The target is a polysaccharide deacetylase family protein, possibly a single domain of it, from an unclassified Dysgonomonas.

Target sequence: MFSADSVFEGAPSILKTLDKNKIKASFFLTGNCLRMKEHEPVIKEIIRKGHYVGGHSDKHLLYAPWGNRQQSLVSADSLINDLRQNMAELAKFGIDISKVHYYLPPYEWYNLSNVGLVEAQGQVVINFTSGLRTAADYTTPDMKNYMSSQQLIDQLFTFEKENGLNGGIILIHPGTHPTRTDKLYLRLDEIIKELKKKGYSFDRL

Starting nanobody, numbered sequentially along the chain: QVQLQESGGGLVQAGGSLRLSCAASGSLSSSFIGGWYRQAPGKQREFVAISQRRSIDYAGSVKGRFTISRDNAKNTVYLQMNSLEPEDTAVYYCNVLDLRQEYWGQGTQVTVSA

In silico complex, binder last:
């Protein structure tokens, strides 16, 4: 799965790699991402190629604090209105919202109250497989928690060896801060080829 | 590397006002999330207010009386507290979330006398 807010520079490269490998994948886009005119051509191409496109909120607001996940940081009305606006932005691209079943909360971080609100709007909360670290590709070298793309790949295959990846969901960001020059999405073909060697197949949601 | 310092707490009579400030001693991104929590004696820390991007939310008990604001140029978050009640007596903590990192201040005491 691929999730994006305002930065989306890797999307053309990802699409080329997915085409080369004959893979349909899943994209989760914020309203911020969808409103940026420079993203229109690649978003239309994602849709045309038959990838899943779902929501990642409208404004990418954090639902719960990192240190107290059970506390909600957004009101019920704010969450519902934001989700509706995210669906409206998807609909502007001609997406049939009645077929948009899966929703990825912003920052992939949420509580049971947030899930209940999303489900009341007729969507299913989805997330990447617990214990995978590829989502840390947002990190930059100046961060305390920085992980290089090689470290993320090594962790992915360590996890695969210990747990397997059948039915697993891998999250990669198709856009990251410019100071991260070590783009994980540029290593996507290598990851796909190694997983295919191990007998895995790939599918969209 | 980011340290938070709260100021503006103190003793005030019911119906009074206080303004809390939270200054960061480091670099924050322009998309940092600023918030306020409070803890009364013998109670759990509770959410008060949050400012993230252009969105603001409050706890129901303070809505309409408290106003959160921020100055991104100064890396500072404010809490304007009006119409204070004795039930608002607590230690108030600043919270900053930036680039998936969480920072807490040491707290400032607010005491509202009847």

Nothing here is measured: every structure is a model, and every verdict on binding comes from a prediction about the interface.

## Trial 1: R100F

R100F replaces a long, positively charged side chain in the nanobody's CDR3 loop with an aromatic ring. The starting design cannot be placed reliably on the target, so R100 has no known partners. The substitution is computed to be unfavorable. The variant's position is just as uncertain, which leaves the loss without a structural explanation.

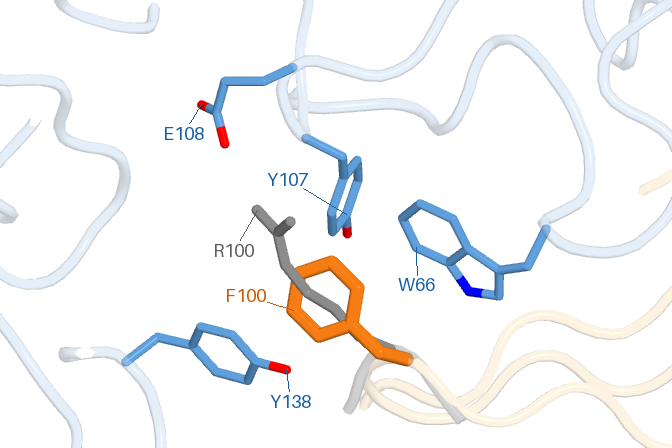
R100F near target residues W66, Y107, E108 and Y138, with the old side chain in gray, the new one in orange and the target's residues in blue. The close-ups each come from a single predicted structure, whose polar contacts are dashed; the text goes by what most predictions agree on, which may be fewer bonds.

## Trial 2: Q52S

In CDR2, Q52S shortens a polar side chain whose contacts are still unknown. The variant underperforms the starting design in silico and has no dependable binding mode. Serine can form hydrogen bonds but lacks glutamine's reach, which may matter here.

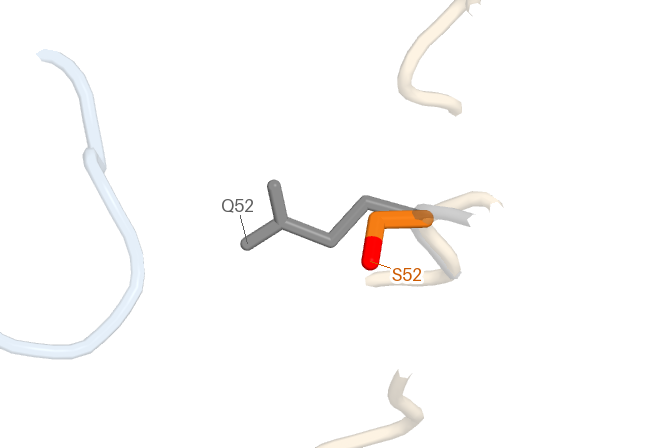
Q52S, with the old binder laid onto the new pose and no target residue close enough to draw.

## Trial 3: I50M

I50M trades a branched hydrophobic residue in CDR2, also without established partners, for a more flexible one. Predicted binding is about the same, and the starting design stays in place. The complex remains uncertain, though the result suggests that similarly sized nonpolar side chains are tolerated at this position.

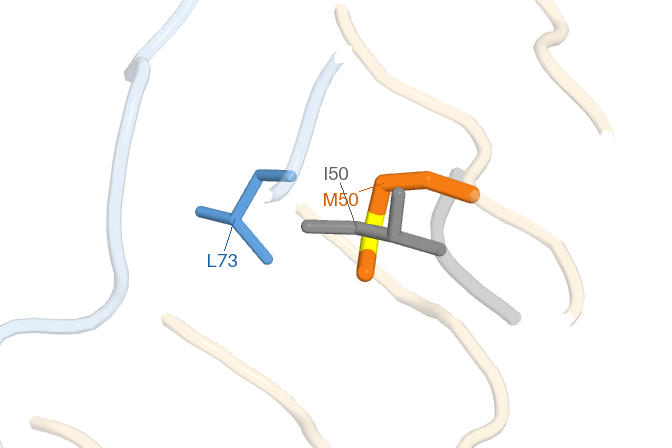
I50M beside target residue L73.

## Trial 4: I50F + D57A

These CDR2 substitutions add a ring at position 50 and remove a negative charge at 57. Neither original residue has contacts we can trust. The pair makes a poorer predicted binder. With no reliable model of the complex, either the added bulk or the missing carboxylate could be responsible.

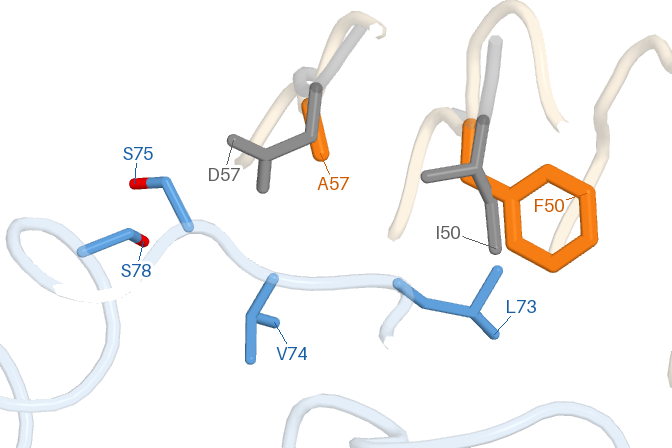
I50F + D57A with target residues L73, V74, S75 and S78.

## Trial 5: I50F + S55W

Here I50F comes with S55W, putting two large aromatics into CDR2 in place of residues with no defined partners. The combination is computed to be unfavorable, and the nanobody still has no clear site. I50F is common to this trial and the previous one, but it has not been tested alone and cannot be singled out.

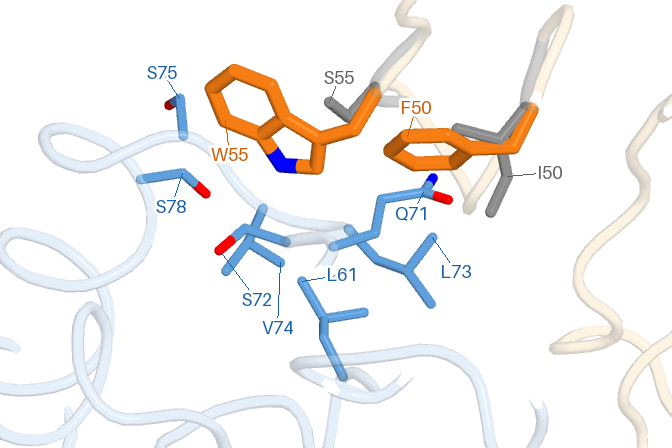
I50F + S55W with target residues including L61, Q71 and L73, the old binder laid onto the new pose.

## Trial 6: D57A + R100P

D57A + R100P removes a negative charge from CDR2 and a positive one from CDR3, neither with a known role. In silico, the variant underperforms the starting design. Proline restricts the backbone and might distort CDR3, but the model is too uncertain to separate that from the loss of either charge.

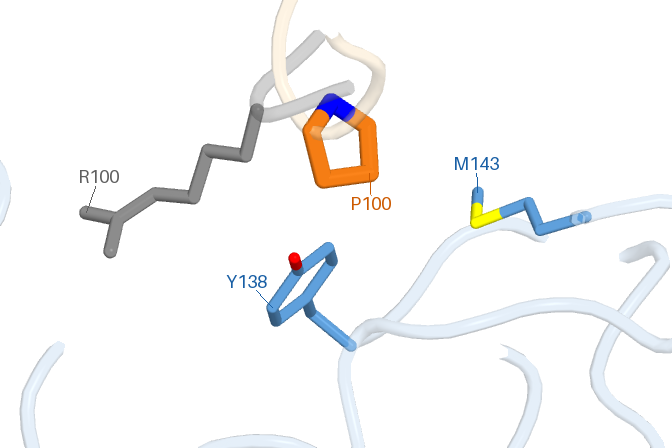
R100P near target residues Y138 and M143, with the old binder laid onto the new pose.

## Trial 7: R100N + E102R

This pair leaves CDR3 with an arginine two positions further along and removes a glutamate. What R100 and E102 touch is unresolved. The result is a poorer predicted binder, again without a trustworthy placement. Simply making the loop more positive overall does not appear to be enough.

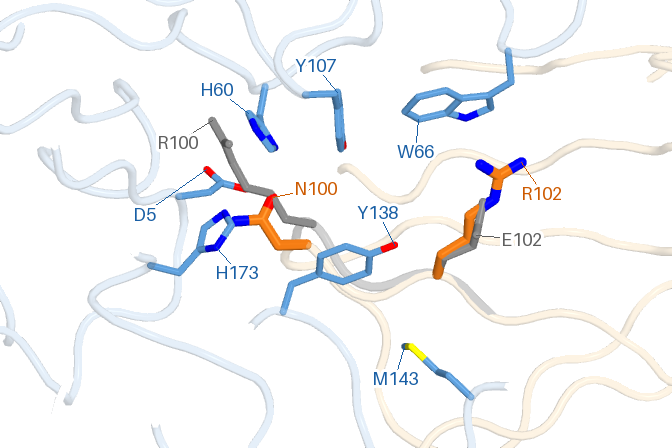
R100N + E102R with target residues including W66, Y107, Y138 and M143, the old binder laid onto the new pose.

## Trial 8: L99D + R100T

L99D + R100T turns a hydrophobic and a basic CDR3 residue, both without assigned contacts, into an acidic and a small polar one. Together they are computed to be unfavorable. The loop becomes more negative, but there is no credible interface to show whether that is the cause.

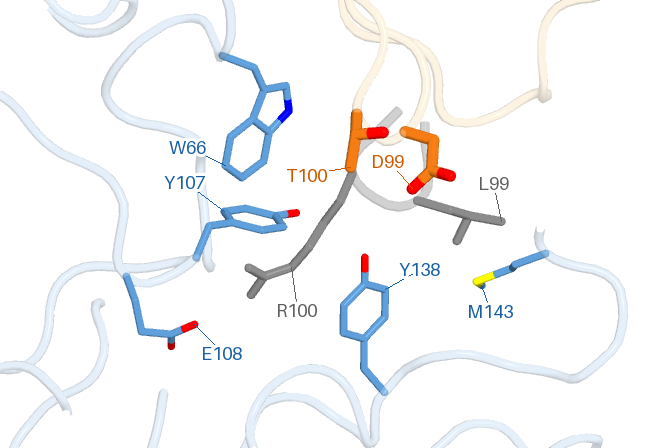
L99D + R100T with target residues W66, Y107, E108, Y138 and M143.

## Trial 9: R100I

R100I puts a compact, branched hydrocarbon in place of the arginine, whose surroundings remain undetermined. It underperforms in silico and leaves the binding mode unsettled. Like phenylalanine, isoleucine offers nonpolar surface without charge, and that seems an inadequate replacement.

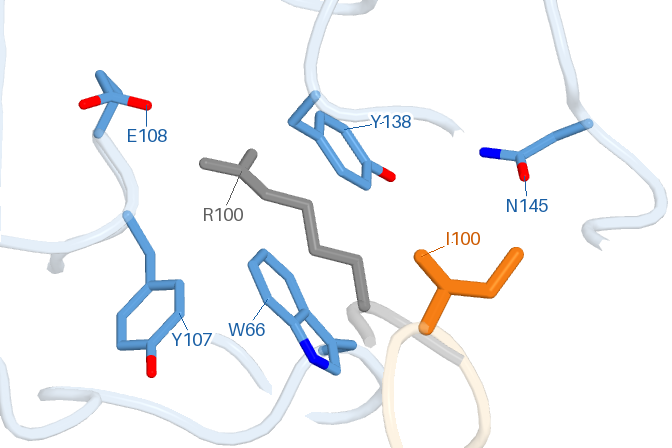
R100I with target residues W66, Y107, E108, Y138 and N145.

## Trial 10: R100G

R100G removes the same side chain entirely and loosens the backbone, with no known contacts to guide expectations. This variant is a poorer predicted binder than the start, and it cannot be placed with confidence. Aromatic, aliphatic and minimal replacements have each lost ground, hinting that arginine itself is useful.

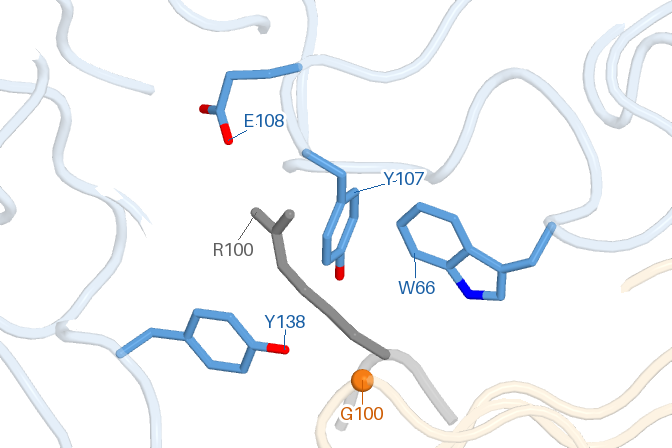
R100G with target residues W66, Y107, E108 and Y138.

## Trial 11: S55T + D57Y

Back in CDR2, S55T adds a methyl group while keeping the hydroxyl, and D57Y exchanges an acid for a large ring. The partners of S55 and D57 are unknown. The double substitution is computed to be unfavorable. The uncertain model offers no reason, and the result says little about threonine alone.

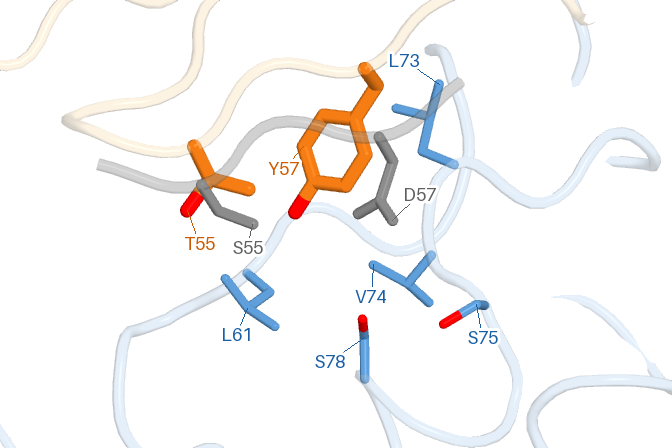
S55T + D57Y with target residues L61, L73, V74, S75 and S78.

## Trial 12: D57P

D57P replaces the aspartate, still without identifiable contacts, with a rigid residue that has no backbone NH. It underperforms the starting design in silico. No convincing complex emerges, so lost polarity and a strained backbone are both only possibilities.

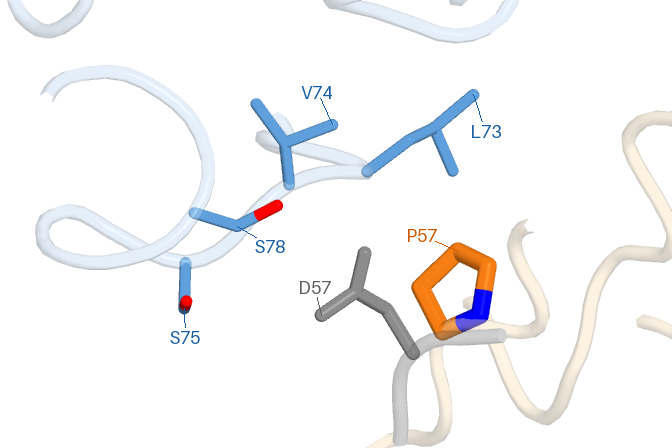
D57P with target residues L73, V74, S75 and S78.

## Trial 13: S55V

S55V swaps the small polar serine in CDR2, which has no established partners, for a small branched hydrophobe. The variant is a far better predicted binder and becomes the best design so far.

The nanobody now has a well-defined position, with V55 resting against the target's loop residues K59 and L61. Leucine and the hydrocarbon stem of lysine offer a nonpolar surface, which valine probably covers better than serine can. Threonine and tryptophan were tried only alongside other substitutions, so they do not establish how polar or large this residue can be.

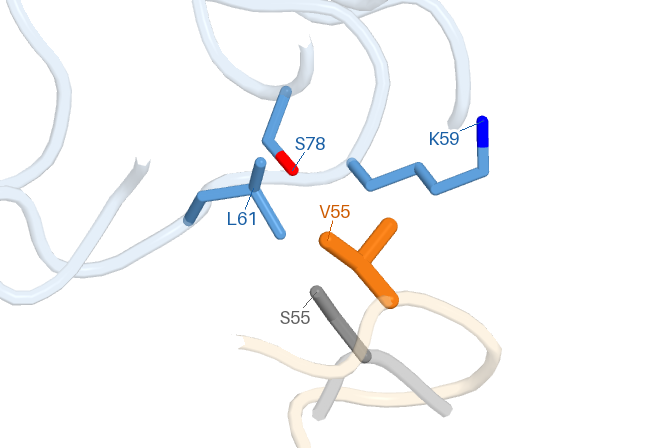
S55V with target residues K59, L61 and S78.

## Trial 14: D57E

With S55V carried forward, D57E lengthens the acidic CDR2 side chain by one carbon. D57 lies against the target's V74 and S75 and hydrogen bonds to the backbone of S75 and the side chains of S75 and S78. The substitution is computed to be unfavorable.

E57 keeps the same interactions, so the contacts do not explain the decline. The longer, more flexible side chain may simply cost more to hold in place.

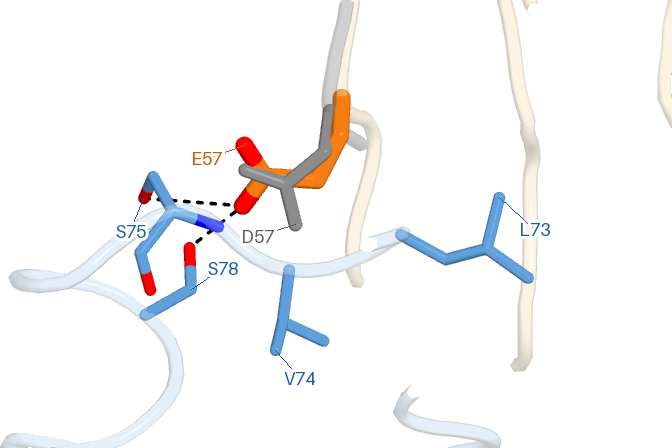
D57E with target residues L73, V74, S75 and S78.

## Trial 15: L99G

L99G strips the side chain from a CDR3 leucine that only grazes the target's M143 and H177. The variant underperforms the best design so far by a wide margin in silico.

G99 forms a backbone hydrogen bond to target W66, and other contacts rearrange. The nanobody's R100 leaves target Y107 for W66, its Q101 loses target M143, and its I33 picks up target L62. Glycine's flexibility may let CDR3 settle differently, so even a residue with little direct contact could be keeping its neighbors in place.

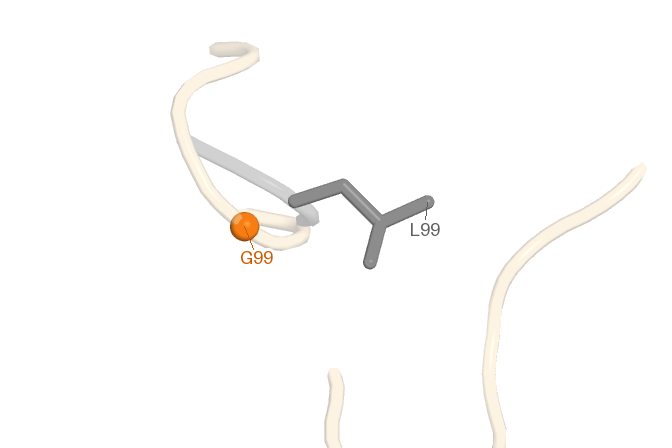
L99G, with the old binder laid onto the new pose and no target residue close enough to draw.

## Trial 16: R100S

R100S puts a short polar residue in CDR3 where arginine lies against the target's Y107 and Y138. This is a far poorer predicted binder than the best design so far, and it no longer has a reliable position on the target.

Arginine's long stem and flat, charged tip suit tyrosine rings, and serine offers neither. A need for both reach and positive charge would also fit the earlier losses at this position.

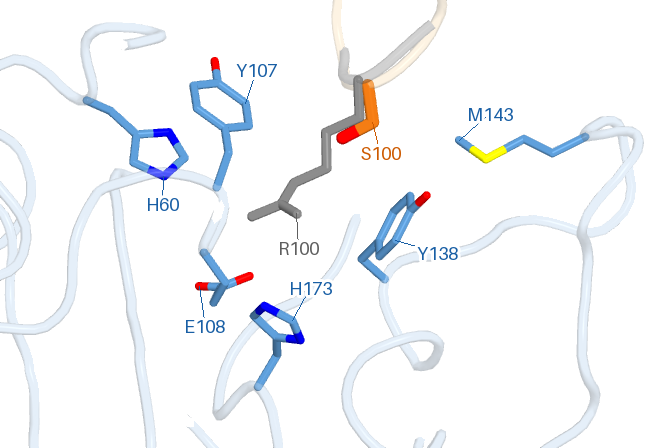
R100S with target residues including Y107, E108 and Y138, the variant laid onto the earlier design's pose.

## Trial 17: L97I

L97I moves a side-chain branch closer to the backbone in CDR3, at a leucine that contacts target Y107. The variant outperforms the best design so far in silico, and L97I is kept alongside S55V.

I97 rests on target W66 instead, while the nanobody's R53 gains a contact with target L61. Size and hydrophobicity are essentially unchanged, so the likely cause is shape: isoleucine may fit the tryptophan well and let the nanobody sit a little more snugly.

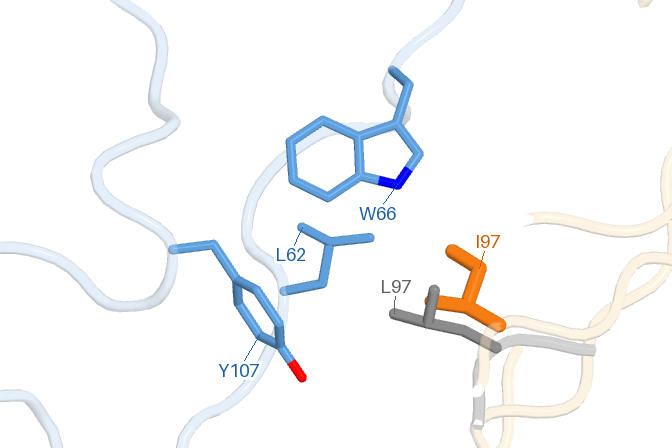
L97I with target residues L62, W66 and Y107.

## Trial 18: D57N + L99R

D57N neutralizes the CDR2 aspartate that touches target V74 and hydrogen bonds to S75 and S78. L99R puts a long, positive side chain in CDR3, where leucine now contacts target H177. The pair is computed to be favorable, and both substitutions are kept.

N57 turns to target L73, lying against it and hydrogen bonding to its backbone. R99 retains H177, contacts M143, hydrogen bonds to T140 and forms a salt bridge with D142. Asparagine can donate a hydrogen bond where aspartate ordinarily only accepts, and arginine reaches polar partners that leucine cannot use. Either or both could account for the gain, since neither was tested alone.

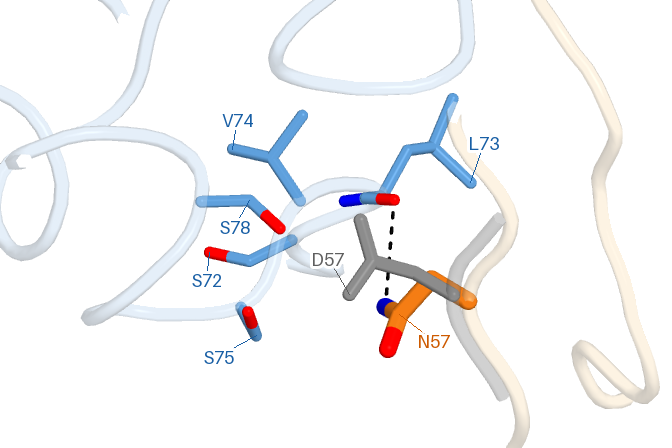
D57N with target residues S72, L73, V74, S75 and S78.

## The design and its target

The best design overall carries S55V + D57N + L97I + L99R. It is a far better predicted binder than the start, with a confidently modelled interface.

Final nanobody: QVQLQESGGGLVQAGGSLRLSCAASGSLSSSFIGGWYRQAPGKQREFVAISQRRVINYAGSVKGRFTISRDNAKNTVYLQMNSLEPEDTAVYYCNVIDRRQEYWGQGTQVTVSA

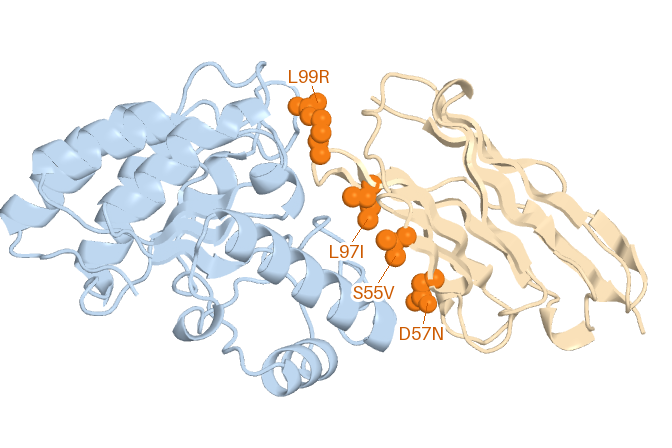
The whole final complex, with the target in pale blue, the binder in pale orange and the side chains that differ from the start as orange spheres.

The predictions favor a binder that covers the nonpolar parts of the target's loops and matches the acidic residues nearby. In CDR2, that means a compact hydrophobe at 55: valine against target K59 and L61 gives the largest gain. The nanobody's R53 shares that patch and forms a salt bridge with target D5, while Q52 contacts L61 and L62 and hydrogen bonds to the L62 backbone. I33 in CDR1 also touches target L62. Target L73 is covered by the nanobody's framework residue F47, by I50 and by N57, whose short, neutral amide is supported only in combination with L99R.

In CDR3, the predictions favor isoleucine at 97 against target W66, and above all arginine at 100, which lies against target Y107 and Y138 and pairs with E108 in the final model. A second arginine at 99 complements target T140 and D142, though it shares its credit with D57N, and the nanobody's Q101 adds contact with target M143.

The computed results argue against replacing R100, putting glycine at 99, shortening Q52 to serine, or using glutamate or proline at 57. Large aromatics in CDR2 also fare poorly, but that evidence is weaker because it comes only from paired substitutions in designs with no reliable placement.